Client: My target is a helix-turn-helix transcriptional regulator from Cyanophyceae, possibly just one domain of it, and my binder is an antibody Fv.

Target: MVEIAKVINISPTYFASLFKRATGISPHQYVIKQRVERAKMLLSKTDLAIANIALELGFSSQSHLTQQFKRFTGMTPKQVRPSS

Starting Fv: VH: QVQLQQPGAELVKPGASVKLSCKASGYTFTKYLLNWVKQRPGQGLEWIGNIDPSDGDTNYNEKFKRKATLTVDTSSSTAYMQLSSLTSDDSAVYYCVRLLGGEPGKSYWGQGTLVTVSA VL: DIVMTQAAPSVSVTPGESVSISCRSSKSLLSIFGDIQLYWFLQRPGQSPQLLIYRASNRASGVPDRFSGSGSGTAFTLRISRVEAEDVGVYYCLQRLESPKTFGAGTKLELK

In silico complex, binder last:
């Protein structure tokens, strides 16, 4: 992200503004959204413990994953995975 | 090699409790949920519940909520199921199962423990 | 609870021929993530169950390609071509869409 702004000779702040205008969310929010989408896949396809999903996807904790997952989906990982 | 080791049989009296063990090896015990499944002689399979070994969180089939208690001891990589107030209806084979792994298309079943409830 | 129905309690097949085993669910097994939460297991005599098919149509590790799964919504089929003696046992479908997880009653495969 900072690397892209550097290559095209614009400030990181200006790049984030352009990105948000084009996509509707910040670059940071986009990365978190992608991690949440990956978490959905692992919840659906596997019986991985939620703490391990958080670790594998780069969330700082299970609580961090749960907070972000709920923000983007409206539900917690446990609520979405009814058979776990 | 992933293994789930269970004792072969338990003979118990009606009204008593039994605590069935499932010792895991060959993988990181806290990484996956562990399930328990009941199979009465000559009959189908029933899911009892599961446990997350990393924090002890459990989910039960409502049918078994008052019968079974799931716990883990992470220091020994062992899961337990306690069955209480035993009756003849509890006579069955009980499996511990890593039902869906993080690897595509893998499940691991213990050999099962035959519980016989007899006066 | 989602009811899983395997209408045939048994099927008989001549070795080398093909057979299909059916499973129906009382509710669609399509998850909100687009996955079909239907699984097939084989329990050979005297053994623990083993996974054959996951998410309706994917063969589990080490399962021969003569096993295939198909179906969507509420109706599912396990097809076994070129049936061998080692295929004898009871076949169960399982849903993982909702708690509690529920199995079909099983379909026993026998050789003629």
């Amino acid at each position: 992200m900072v690397e892209i702004a550097k290559v095209i000779n614009i400030s990181p702040t200006y790049f984030a503004s352009l990105f948000k205008r084009a996509t509707g969310i910040s670059p940071h929010q986009y990365v978190i959204k992608q991690r949440v989408e990956r978490a959905k896949m692992l919840l659906s396809k596997t019986d991985l413990a939620i703490a391990n999903i958080a670790l594998e996807l780069g969330f700082s904790s299970q609580s961090h994953l749960t907070q972000q997952f709920k923000r983007f989906t409206g539900m917690t990982p446990k609520q979405v995975r009814p058979s776990s | 090699q992933v293994q789930l080791q269970q004792p072969g049989a338990e003979l118990v009296k009606p009204g008593a409790s039994v605590k069935l063990s499932c010792k895991a090896s060959g993988y990181t015990f806290t990484k996956y949920l562990l399930n328990w499944v009941k199979q009465r002689p000559g009959q189908g399979l029933e899911w009892i519940g599961n446990i997350d070994p990393s924090d002890g969180d459990t989910n039960y089939n409502e049918k078994f909520k008052r019968k079974a208690t799931l716990t883990v001891d992470t220091s020994s990589s062992t899961a337990y199921m306690q069955l209480s107030s035993l009756t003849s209806d509890d006579s069955a084979v009980y499996y511990c199962v890593r039902l869906l792994g993080g690897e595509p298309g893998k499940s691991y079943w213990g050999q099962g423990t035959l519980v016989t409830v007899s006066a | 609870d989602i009811v899983m129905t395997q209408a045939a309690p048994s099927v008989s097949v001549t070795p080398g021929e093909s057979v299909s085993i059916s499973c129906r669910s009382s509710k669609s097994l399509l998850s909100i993530f687009g996955d079909i939460q239907l699984y097939w297991f084989l329990q050979r005599p005297g053994q623990s169950p083993q996974l054959l098919i996951y998410r309706a149509s994917n063969r589990a590790s080490g399962v021969p390609d003569r096993f295939s799964g198909s179906g969507s919504g509420t109706a599912f089929t396990l097809r076994i071509s070129r049936v061998e003696a080692e295929d004898v046992g009871v076949y169960y479908c399982l849903q993982r869409l909702e708690s509690p997880k529920t199995f079909g009653a099983g379909t026993k495969l026998e050789l003629k």

Where is the site?

Consultant: It covers the target's Thr46 to Ala49 loop, the flanking helices and the C-terminal stretch from Lys78 to Ser84. Numbering is sequential along each chain, with VH and VL marking antibody residues. All structures and binding effects here are predicted rather than measured. Each candidate is compared with the parent sequence, the best design up to that point.

Client: Does the substitution VH L100T push affinity up or down?

Consultant: Far down, by prediction. In CDR-H3, VH Leu100 rests against the target's Thr46 and Asp47 and shares a backbone hydrogen bond with Asp47. With threonine, no reliable binding arrangement emerges. Leucine's shape and nonpolar reach probably help seat the target loop, so it stays.

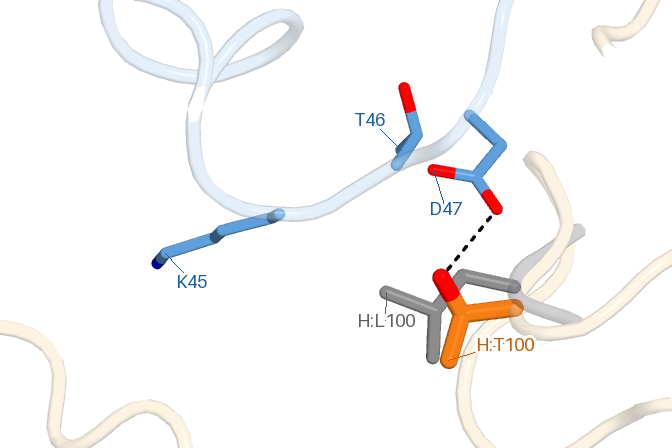
VH L100T beside target Lys45, Thr46 and Asp47, with the old side chain gray, the new one orange and target residues blue. Dashes in these pictures mark polar contacts in a single prediction; only those that persist from model to model count as bonds in the text.

Client: Will VL S99Q let the binder engage the target more strongly?

Consultant: No, less strongly in the model. VL Ser99 in CDR-L3 lies against the target's Ser83. Glutamine instead contacts Pro82 and makes a backbone hydrogen bond with it. Despite that new bond, the longer side chain may fit the tail less well. Serine stays.

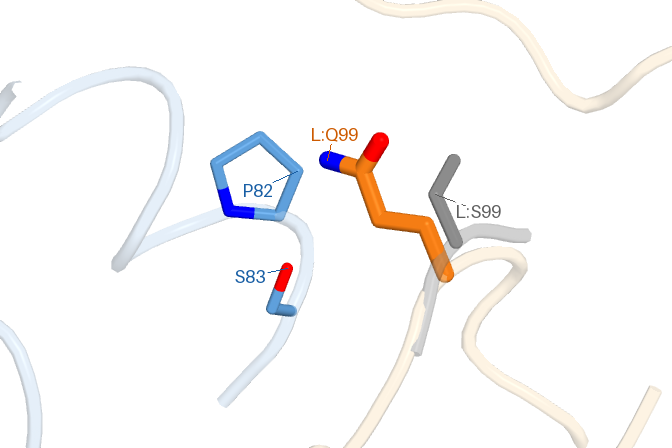
VL S99Q near target Pro82 and Ser83.

Client: True or false: VH T30N, D57N and L100Y together make a weaker binder.

Consultant: True, it is predicted to weaken, and its placement becomes uncertain. In the parent sequence, VH Thr30 in CDR-H1 grazes target Ala49, VH Asp57 in CDR-H2 forms a salt bridge with Lys78, and VH Leu100 holds the loop. Losing the charge or enlarging the leucine could each hurt, but their effects cannot be separated. None is kept.

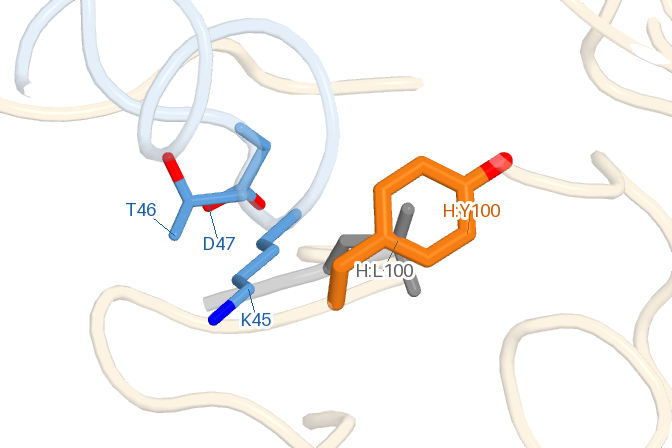
VH L100Y with target Lys45, Thr46 and Asp47.

Client: What would you expect VL R96N to do to binding, if anything?

Consultant: Probably weaken it. VL Arg96 in CDR-L3 hydrogen-bonds to the backbone of target Leu43, Ser44 and Thr46 and pairs with the charge of Asp47. Asparagine gives no dependable complex, probably because it lacks the reach and charge for that network. Arginine stays, despite sitting near the target's positive Arg81.

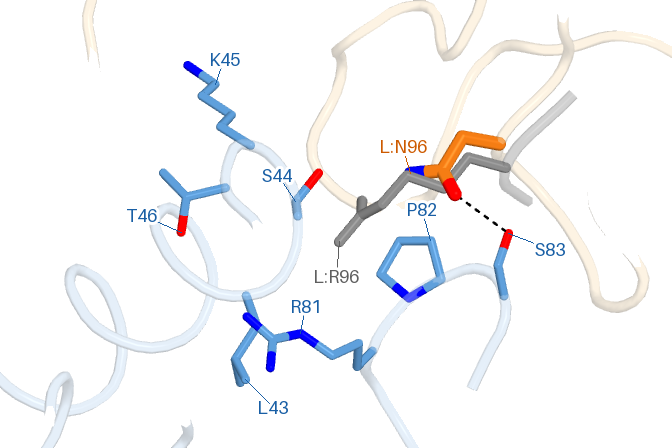
VL R96N with target Leu43 to Thr46 and Arg81 to Ser83.

Client: If VL L97H is made, is the result a stronger or weaker binder?

Consultant: Stronger, as computed. Both leucine and histidine at this CDR-L3 position only brush target Pro82. Elsewhere, VL Asp35 gains a salt bridge to Lys45, while VH Asn35 loses its hydrogen bond to Asp47. The benefit may be indirect, since the local contact does not explain it. This candidate becomes the parent sequence.

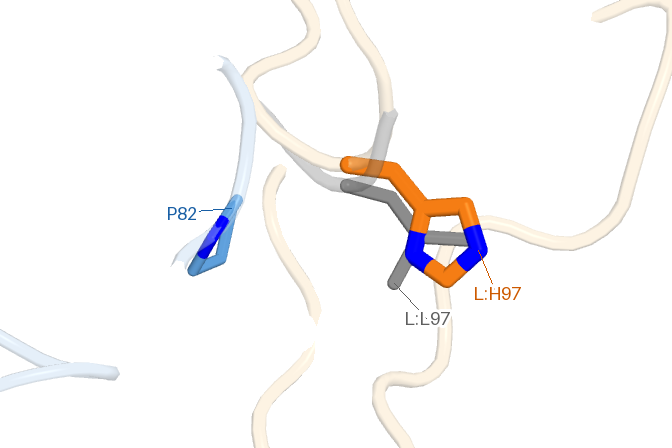
VL L97H next to target Pro82.

Client: How does VH Y32F look for binding?

Consultant: Unremarkable, with predicted binding about the same. Either ring at this CDR-H1 position leans on the target's Leu48. That suggests the nonpolar contact does the work and the hydroxyl adds little. The parent sequence keeps tyrosine.

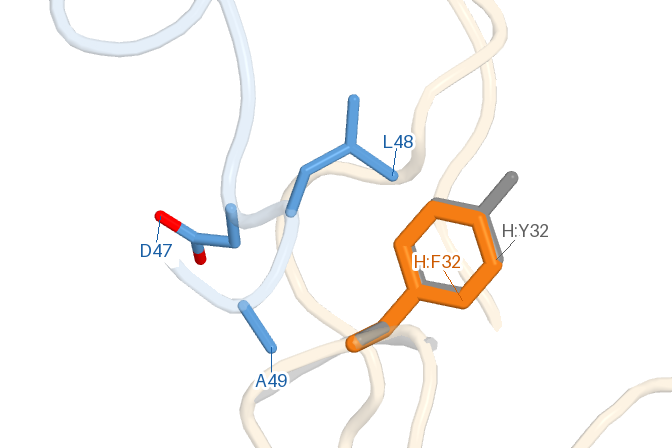
VH Y32F with target Asp47, Leu48 and Ala49.

Client: Which way does VH G101Y move affinity?

Consultant: Down, in the prediction. VH Gly101 in CDR-H3 just skims target Thr46, whereas tyrosine presses against Asp47. The added contact does not pay, perhaps because the antibody loop needs glycine's small size or backbone freedom. Glycine stays.

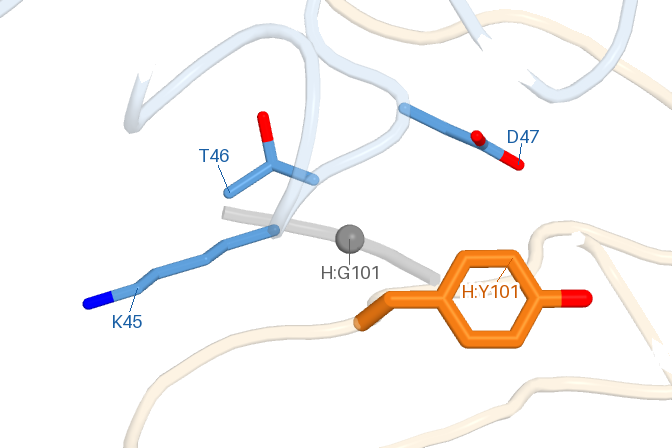
VH G101Y near target Lys45, Thr46 and Asp47, with the old binder laid onto the new pose.

Client: Will VH Y32F, VH G56D and VL F33H together tighten binding?

Consultant: Yes, tighter binding is predicted. VH Phe32 keeps the contact with target Leu48, and VH position 56 in CDR-H2 has no consistent contact before or after. In CDR-L1, VL His33 touches Lys40 but gives up phenylalanine's contacts with Ser44 and Val80. Meanwhile VH Leu33 gains contact with Arg81, and VL Lys101 a backbone hydrogen bond to Ser83. Y32F alone makes little difference, which points to the other substitutions or the combination. All three enter the parent sequence.

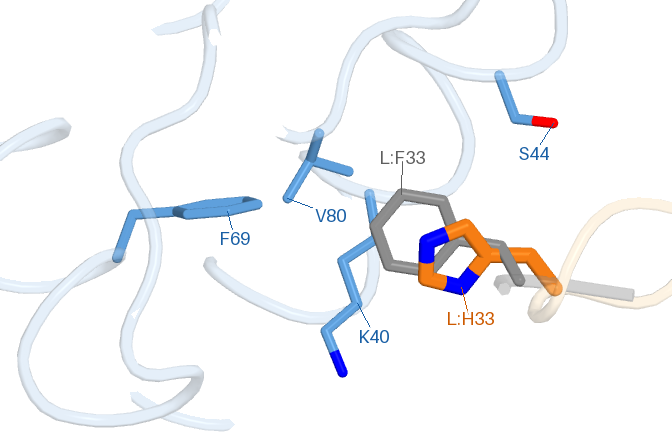
VL F33H with target Lys40, Ser44, Phe69 and Val80.

Client: True or false: combining VH S54M, VL R55Q and VL R96M weakens binding.

Consultant: True, it is modelled as much weaker, with no trustworthy fit. In the parent sequence, VH Ser54 in CDR-H2 lightly touches target Ala49 and Ala51, and VL Arg55 in CDR-L2 lies against Lys45 despite their like charges. Methionine cannot reproduce the polar network of VL Arg96, a plausible cause given R96N, though the other substitutions may contribute. All three are dropped.

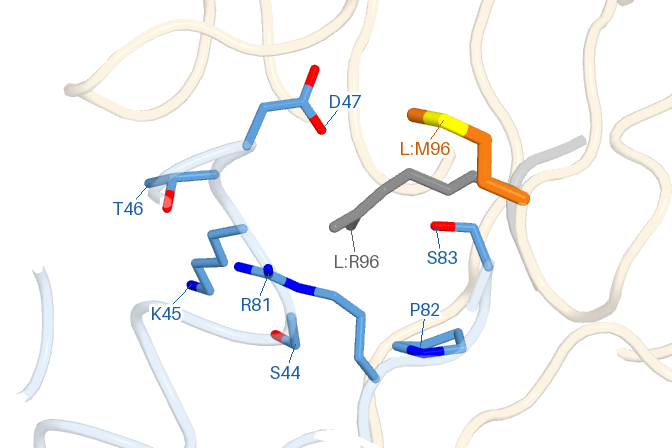
VL R96M with target Ser44 to Asp47 and Arg81 to Ser83.

Client: What do you expect from reverting with VL H97L?

Consultant: Probably weaker binding. Either residue makes only glancing contact with target Pro82 and Ser83, but with leucine, VL Lys101 loses its backbone hydrogen bond to Ser83. Histidine is thus favored in two backgrounds, possibly by shaping CDR-L3, and it stays.

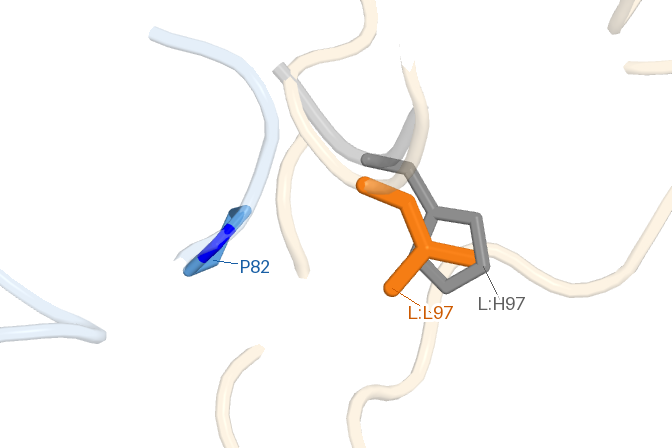
VL H97L beside target Pro82.

Client: With VH L33N, would you call the binder stronger or weaker?

Consultant: Much weaker, by prediction. VH Leu33 in CDR-H1 fits against target Asp47 and Arg81. Asparagine keeps the backbone hydrogen bond with Asp47 but loses both packing contacts. Even between charged residues, a nonpolar side chain that fills the space appears preferable. Leucine stays.

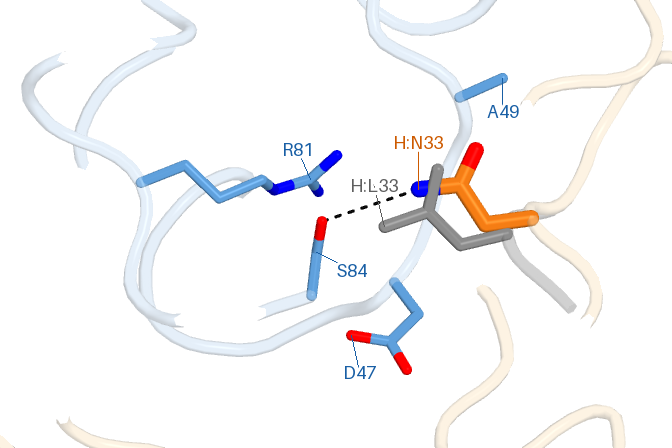
VH L33N with target Asp47, Ala49, Arg81 and Ser84.

Client: What is the outlook for VH G101W?

Consultant: Poor; computed binding deteriorates sharply. Glycine's slight contacts with target Thr46 and Asp47 go, and tryptophan finds no stable replacement. Neighboring VH Leu100 loses both its packing and its backbone hydrogen bond with Asp47, although VH Asn35 regains a bond to that residue. As with tyrosine, a bulky ring seems to disturb CDR-H3. Glycine is retained.

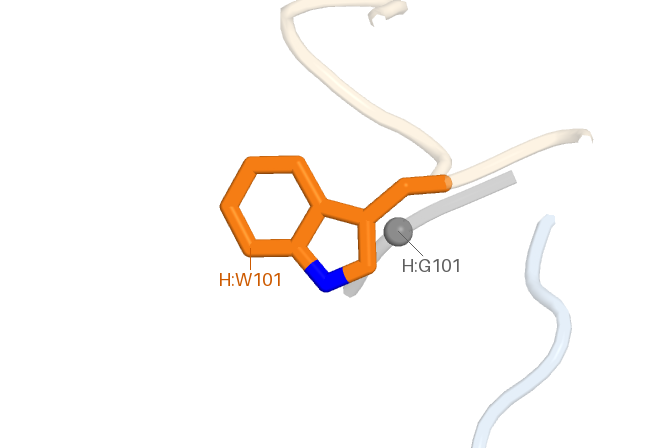
VH G101W, with no target residue close enough to draw.

Client: In your opinion, does VH L33I raise or lower affinity?

Consultant: It lowers predicted affinity. Isoleucine preserves the backbone bond with target Asp47 and the contact with Arg81, but no longer packs against Asp47. Keeping one of the two packing contacts may explain why it suffers less than asparagine. Shape seems to matter alongside hydrophobicity, and leucine remains.

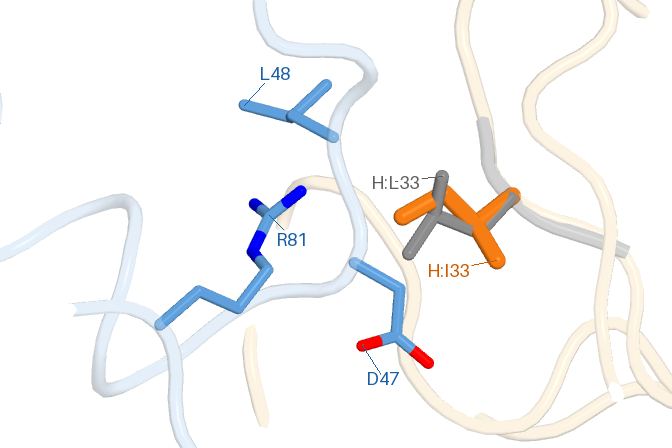
VH L33I with target Asp47, Leu48 and Arg81.

Client: Will VH G105S make the binder hold the target more strongly?

Consultant: Yes, more strongly in the model. Neither glycine nor serine at this CDR-H3 position keeps in touch with the target, so contacts offer no explanation. Serine might limit the loop's flexibility, but that is conjecture. It joins the parent sequence.

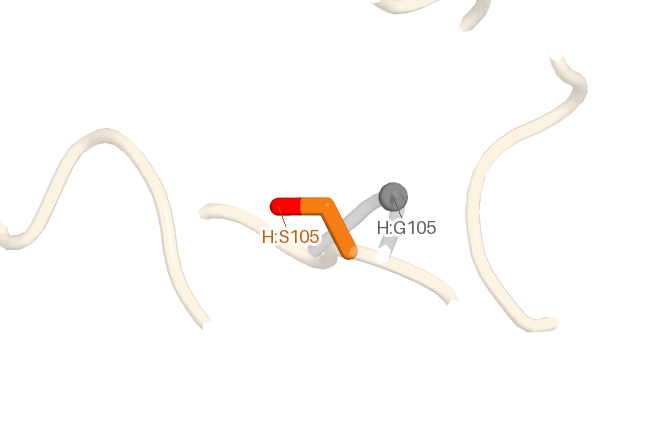
VH G105S, with no target residue within drawing range.

Client: True or false: VL D35Q makes a weaker binder.

Consultant: True, as predicted. VL Asp35 in CDR-L1 hydrogen-bonds to target Ser44 and forms a salt bridge with Lys45. Glutamine still lies against Lys45 but makes neither bond. A short, negative side chain appears to suit this helix end, so aspartate stays.

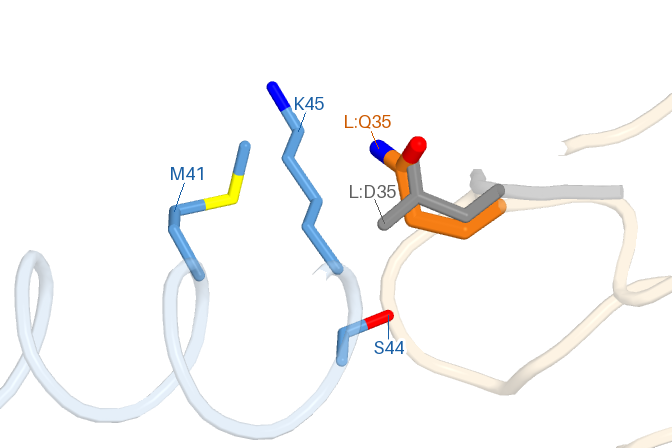
VL D35Q with target Met41, Ser44 and Lys45.

Client: What would you expect VH T30H, VH N35I and VL P100G to do together?

Consultant: Probably weaken binding. Before and after, these positions only graze target Ala49, Asp47 and Ser83, respectively. Elsewhere, VH Asn59 loses a hydrogen bond to Lys78, VL Gln37 loses contact with Pro82, and VL Ser99 with Ser83. In exchange, VH Asn59 touches Ser83, VH Leu100 adds a backbone bond to Asp47, and VL Ser31 bonds to Ser44. The rearrangement cannot be traced to one substitution, and none is kept.

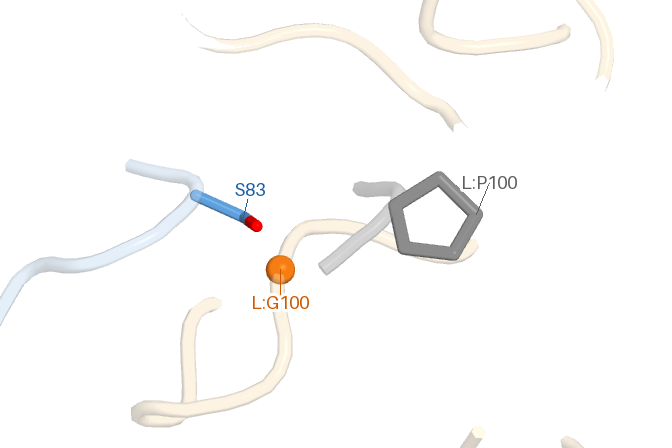
VL P100G near target Ser83.

Client: Which design is best overall?

Consultant: The one carrying VH Y32F, G56D and G105S with VL F33H and L97H. It is predicted to bind far better than the starting Fv, with a confidently modelled interface.

Final Fv: VH: QVQLQQPGAELVKPGASVKLSCKASGYTFTKFLLNWVKQRPGQGLEWIGNIDPSDDDTNYNEKFKRKATLTVDTSSSTAYMQLSSLTSDDSAVYYCVRLLGGEPSKSYWGQGTLVTVSA VL: DIVMTQAAPSVSVTPGESVSISCRSSKSLLSIHGDIQLYWFLQRPGQSPQLLIYRASNRASGVPDRFSGSGSGTAFTLRISRVEAEDVGVYYCLQRHESPKTFGAGTKLELK

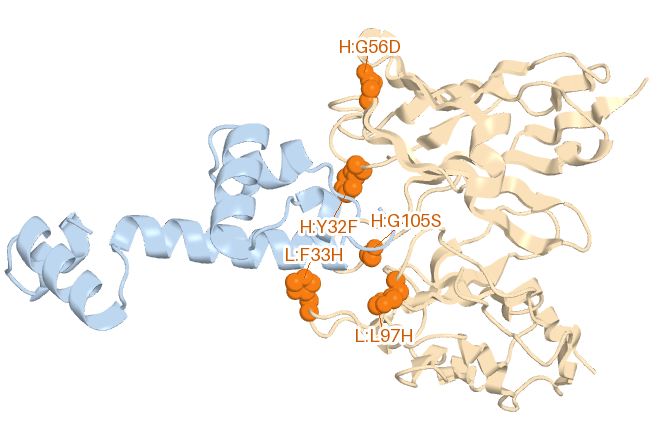
The whole final complex, with the target pale blue, the binder pale orange and side chains that differ from the start as orange spheres.

Client: What does this target want from a binder?

Consultant: The predictions favor a close grip on the target loop around Asp47. That means leucines at VH 33 and VH 100, each combining packing with a backbone hydrogen bond, and arginine at VL 96 to pair with Asp47 and bond to the nearby backbone. Either tyrosine or phenylalanine at VH 32 can cover Leu48.

Around that core, they favor aspartate at VL 35 for Ser44 and Lys45, serine at VL 99 against Ser83, and, probably indirectly, histidine at VL 97 and serine at VH 105. The final model also pairs VH Lys31 with Glu56 and VH Asp57 with Lys78, and bonds VL Gln37 to Ser44, though no single substitution tests these.

They disfavor reshaping either leucine, removing the charge at VL 96 or VL 35, lengthening VL Ser99, and putting a large ring in place of VH Gly101, even where the change adds a contact.